# Changing a minibinder against an SMI1/KNR4 family protein

The target is an SMI1/KNR4 family protein from Eubacteriales.

Target sequence: MNKEVLEQAQNLIMRVSMLDTKNIGRVATLDEIKSLQKDLDNRVPAWYIELISTIPLINLEFGFQEFEPEEGFDGISYLTWAEPDTIKEECIDAVPGCAVFDKGYICIASCSHSSGDPFFISIDEGYNPPVYRMDHNYGEDTEDILMMGKYKIAESLSNLFKNAFIE

Starting binder: GPDTSQLEGYSKEFVVEKFKEHAQAYIDFAIRSAEDGSPDAEYNAHVAAADIKRMGEMVSAFLEENS

All structures and effects on binding described here are a model's predictions, not measurements.

## 1. H22L + H46R

H22L + H46R scores level with the starting design, which remains the running best. In the binder's first helix, leucine keeps histidine's contact with target Y138 and M148 but cannot hydrogen-bond to Y151 or the M148 backbone. In the second helix, R46 adds a salt bridge to target E70. Loss and gain may cancel.

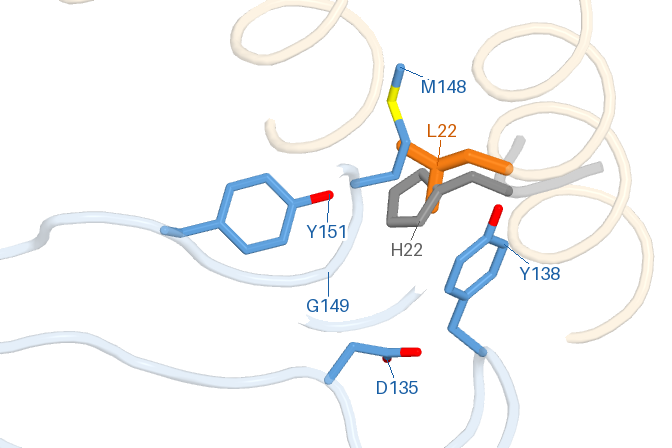
H22L near target Y138, M148 and Y151, with the old side chain gray, the new one orange and target residues blue. Dashes in these pictures mark polar contacts in a single prediction; a bond that most other predictions lack is treated as absent in the text.

## 2. K18W + F19H

K18W + F19H is predicted to diminish binding sharply. Both sit in the first helix. Tryptophan still lies against target M147 and M148, but lacks lysine's charge and loses the salt bridge to D144. The more polar H19 only grazes M148, where phenylalanine made close contact. Either loss could explain the drop.

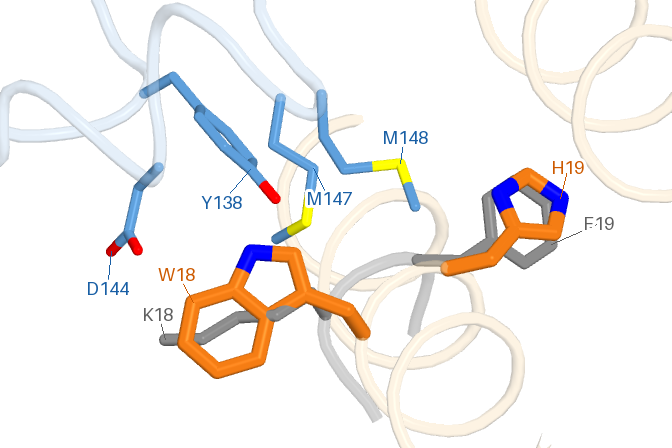
K18W + F19H beside target D144, M147 and M148.

## 3. Q6M + F14A

Q6M + F14A scores far below the running best. In the binder's N-terminal loop, Q6 hydrogen-bonds to the backbone of target M147 and K150; methionine merely rests against M147. In the first helix, alanine loses the contact that F14's ring made with M147. The variant thus gives up both polar and hydrophobic anchoring.

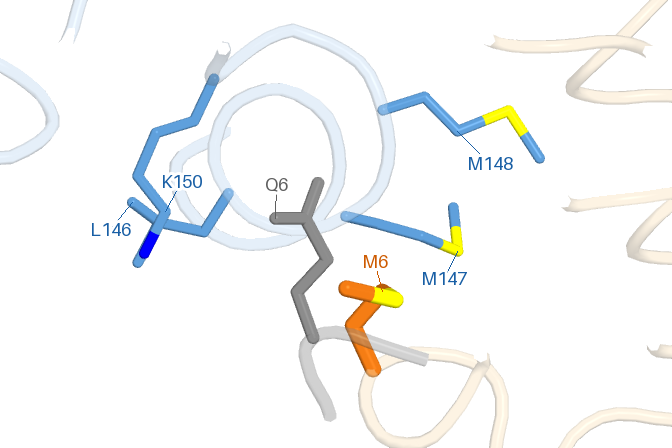
Q6M near target M147 and K150.

## 4. L7P + Y10H

L7P + Y10H comes out far behind in the prediction. Originally, both loop residues cover target M147, and Y10 also hydrogen-bonds to E143. The model cannot place the variant reliably, so its contacts are unknown. A rigid proline and a shorter ring may leave the loop unable to enclose M147.

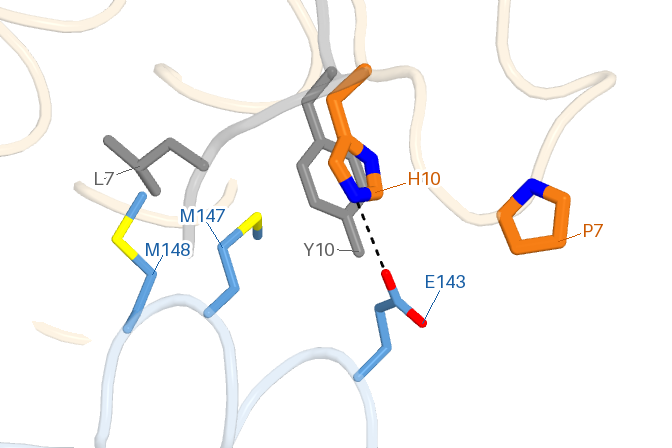
L7P + Y10H with target E143 and M147.

## 5. Q6N + D51L

With Q6N + D51L, predicted binding is essentially unchanged, and neither change is kept. Asparagine retains an amide and finds a different backbone partner, target L146. In the second helix, leucine forfeits D51's salt bridge to target R133, but escapes the nearby negative charges of E66 and D117 and touches F67. These may be even trades.

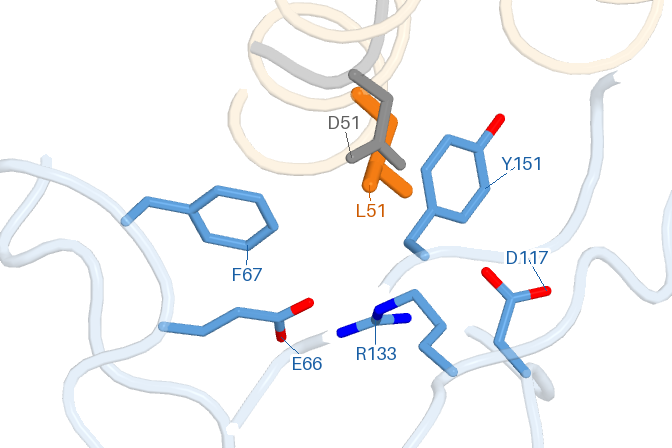
D51L among target E66, F67, D117 and R133.

## 6. Q6W + Y10V

Q6W + Y10V falls far below the running best in score. The modelled placement is too uncertain to read contacts from. Chemically, the variant removes the amide that binds the target backbone at M147 and K150, along with the hydroxyl that reaches E143, which plausibly loosens the loop.

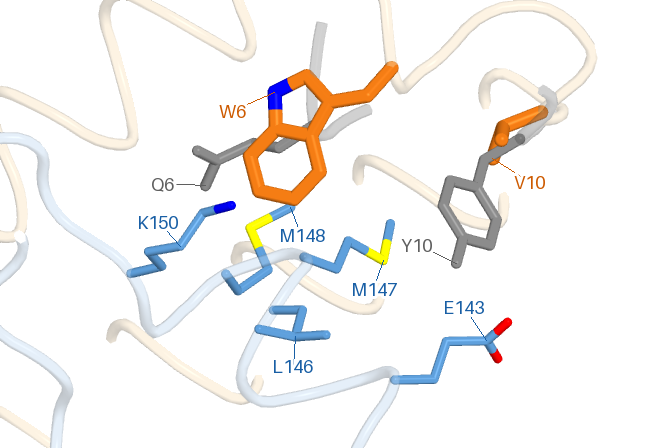
Q6W + Y10V laid onto the earlier design's pose, near target E143, M147 and K150.

## 7. Q6L + L7W

The model expects Q6L + L7W to diminish binding greatly. Leucine loses Q6's hydrogen bonds and only brushes target L146 and M147. W7 contacts target M147 and M148 and hydrogen-bonds to the M147 backbone, but binder Y10 loses its hold on target E143. New contacts at one position may come at a neighbor's expense.

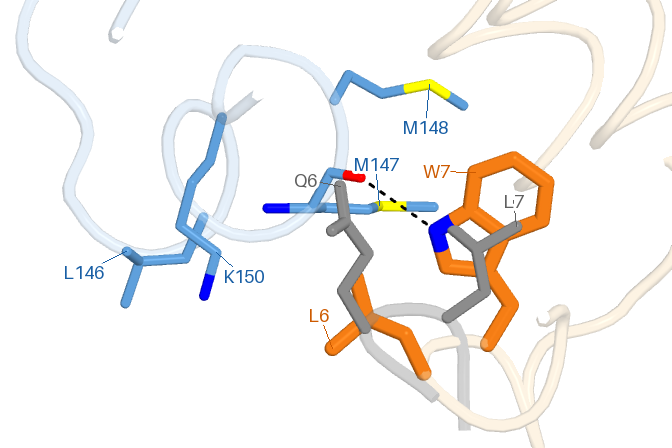
Q6L + L7W beside target L146, M147, M148 and K150.

## 8. F14Y + Y43E

F14Y + Y43E scores above the starting design and becomes the running best. Tyrosine preserves the ring against target M147, while its hydroxyl adds a hydrogen bond to E143. In the second helix, E43 stays beside target S114 but gives up Y43's contact with F73 and hydrogen bond to the I76 backbone. Y14 offers the easier explanation, though the changes are not tested separately.

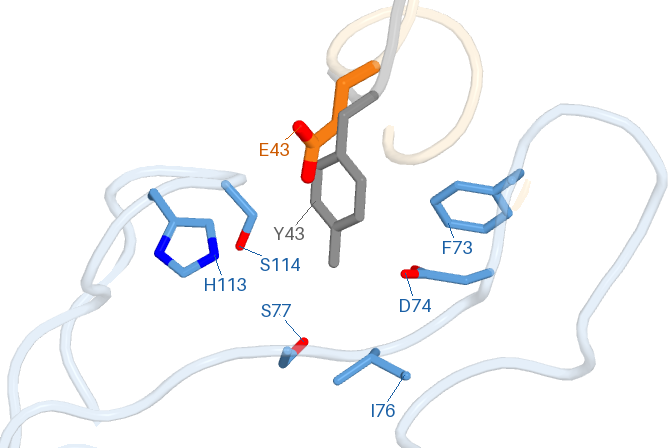
Y43E near target F73, I76 and S114.

## 9. Y10H + K18P

Y10H + K18P lands far behind the running best in the prediction. Histidine keeps contact with target M147 but no longer reaches E143, and binder Y14 also loses its bond to that glutamate. P18 abandons the salt bridge to target D144 and the contact with M148. Proline may also distort the first helix.

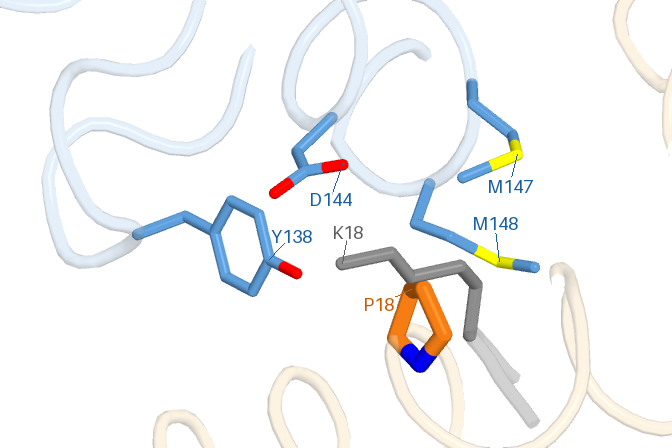
K18P near target D144, M147 and M148.

## 10. K18R + M55S

K18R + M55S is predicted to diminish binding. Arginine preserves the salt bridge to target D144 but loses touch with M148. In the second helix, the small, polar S55 also leaves M148, contacting only Y151. Even with the charge conserved, uncovering this hydrophobic target residue may be costly.

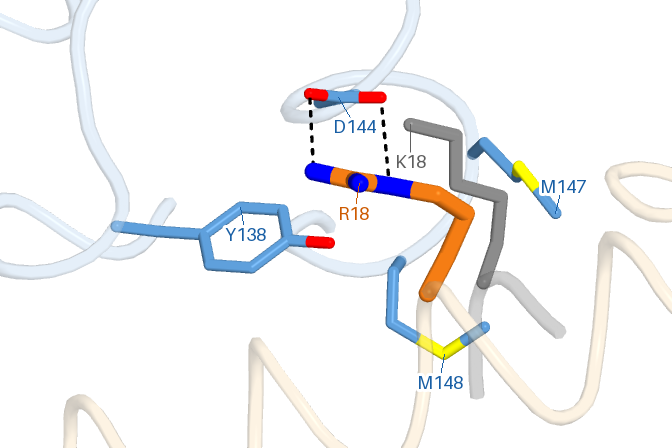
K18R beside target Y138, D144 and M148.

## 11. H22I + F29L

H22I + F29L scores well below the running best, by a large margin. Isoleucine touches target Y138 and M148 without histidine's hydrogen bonds, much as leucine did with no net penalty in variant 1. Farther along the first helix, L29 meets target N137, as F29 did. These contacts do not explain so large a drop; isoleucine's branched shape or the missing ring at 29 might.

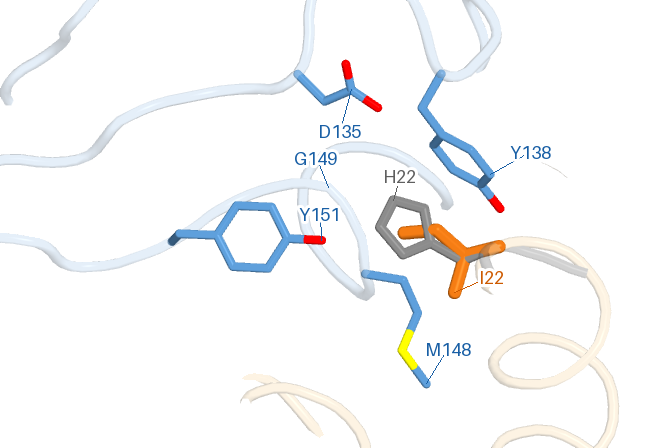
H22I near target Y138, M148 and Y151.

## 12. H22F + F29Y

H22F + F29Y comes out ahead in the prediction, and both changes join the running best. Phenylalanine gives up histidine's hydrogen bonds but lies against target Y138, M148 and Y151, a largely nonpolar patch that plausibly suits its ring. Y29 maintains the contact with target N137 and brings a hydroxyl to polar surroundings. Either change may contribute.

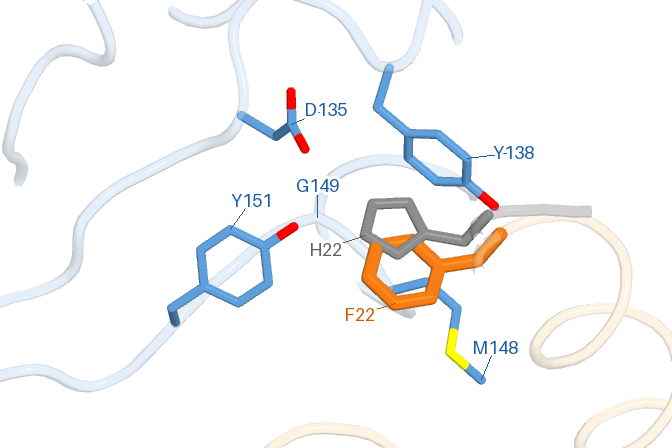
H22F among target Y138, M148 and Y151.

## 13. Y26N + D51K

Y26N + D51K is predicted to boost binding and becomes the running best. In the first helix, Y26 by now only skims the target, whereas asparagine hydrogen-bonds to target D135. K51 trades the salt bridge to target R133 for bridges to D117 and D135, and its long chain touches F67. It sits near the like-charged R133, but the surrounding acids seem to compensate.

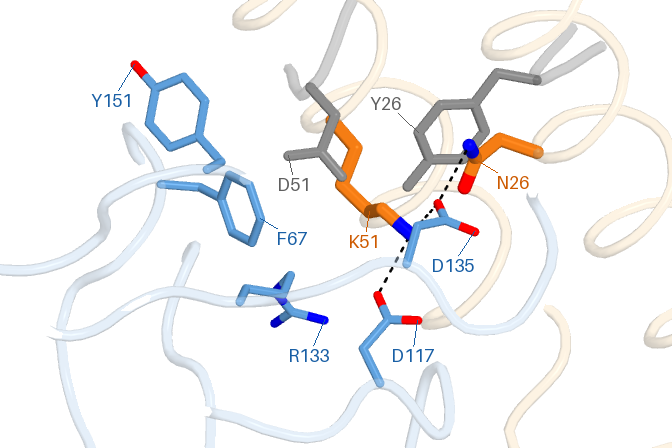
Y26N + D51K with target F67, D117, R133 and D135.

## 14. R54H + M55S

R54H + M55S scores below the running best. In the second helix, histidine hydrogen-bonds to target Y151 but loses arginine's salt bridge to E66. S55 hardly reaches target M148. M55S also appeared in variant 10, which fell behind too, suggesting that methionine's hydrophobic reach matters, though it is never changed alone.

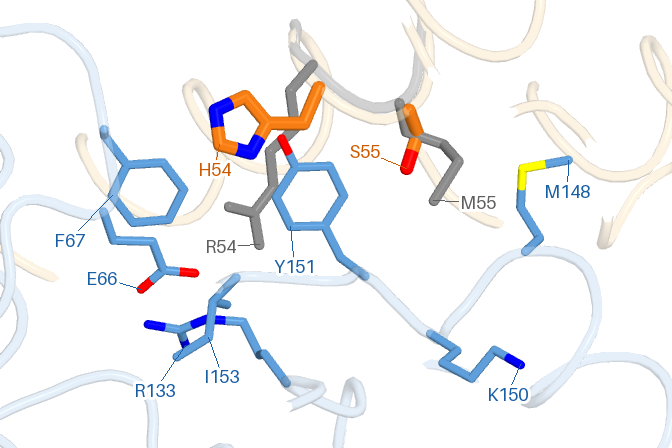
R54H + M55S near target E66, M148 and Y151.

## 15. F22R + V59E

F22R + V59E trails the running best in the prediction. Arginine retains contact with target Y138 and M148, but loses F22's contact with D135 and G149 and forms no salt bridge. In the second helix, V59 touches target M148, while glutamate finds no lasting partner. Charged groups probably suit the surroundings of this methionine poorly.

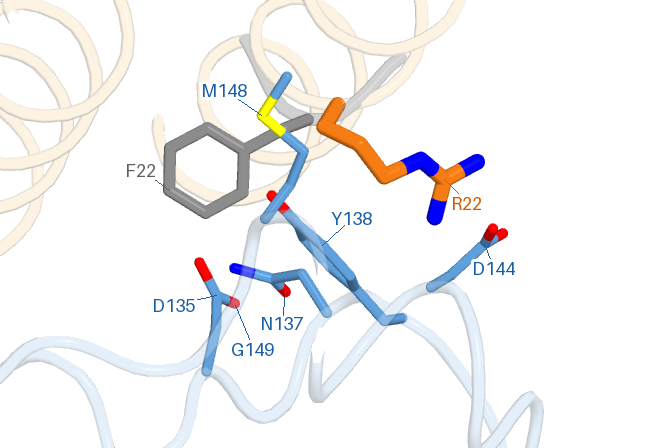
F22R near target D135, Y138, M148 and G149.

## 16. F22N + H46F

F22N + H46F scores about even with the running best and is not carried forward. Asparagine replaces the ring with hydrogen bonds to target D135, Y151 and the M148 backbone, while binder N26 loses its own bond to D135. F46 exchanges a hydrogen bond to the target G72 backbone for contact along E70, G72 and F73. Polar and nonpolar contacts appear to balance.

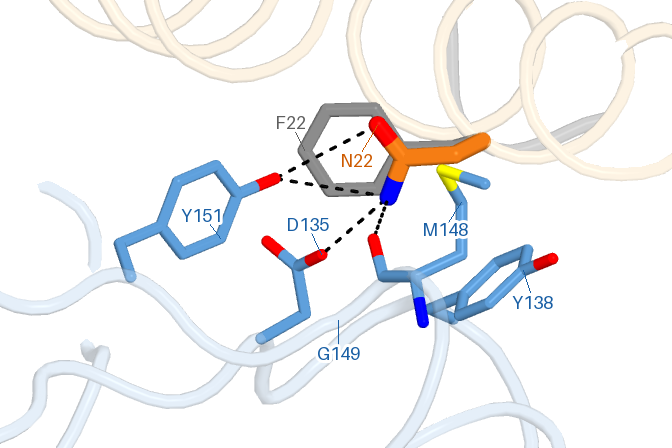
F22N beside target D135, M148 and Y151.

## What the predictions favor

The best design comes from variant 13 and scores far above the start, with a confidently modelled interface. It carries F14Y + H22F + Y26N + F29Y + Y43E + D51K.

Final binder: GPDTSQLEGYSKEYVVEKFKEFAQANIDYAIRSAEDGSPDAEENAHVAAAKIKRMGEMVSAFLEENS

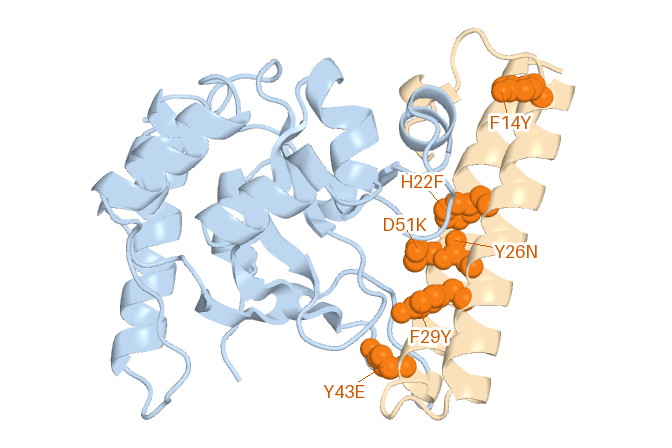
The final complex, with the target pale blue, the binder pale orange and the changed side chains as orange spheres.

Because changes come in pairs, preferences at single positions are inferences. The predictions favor hydrophobic cover for target M147, from binder L7, Y10 and Y14, and for M148, from F19, F22, M55 and V59. Binder position 22 also accommodates asparagine, which hydrogen-bonds there. Binder V47 and A50 supply small nonpolar side chains against target F67 and F73.

Around these patches, the model favors matched polar groups on the binder: an amide at 6 for the target backbone, tyrosine at 10 for E143, asparagine at 26 for D135, and an aromatic ring at 29 beside N137. Positive side chains suit binder positions 18, 51 and 54, facing target D144, D117/D135 and E66 respectively. Binder position 46 appears tolerant.

The predictions argue against hydrophobic replacements for binder Q6, removing the ring at 14, introducing proline at 7 or 18, and putting small polar or charged residues at 55 and 59, where they leave target M148 less covered.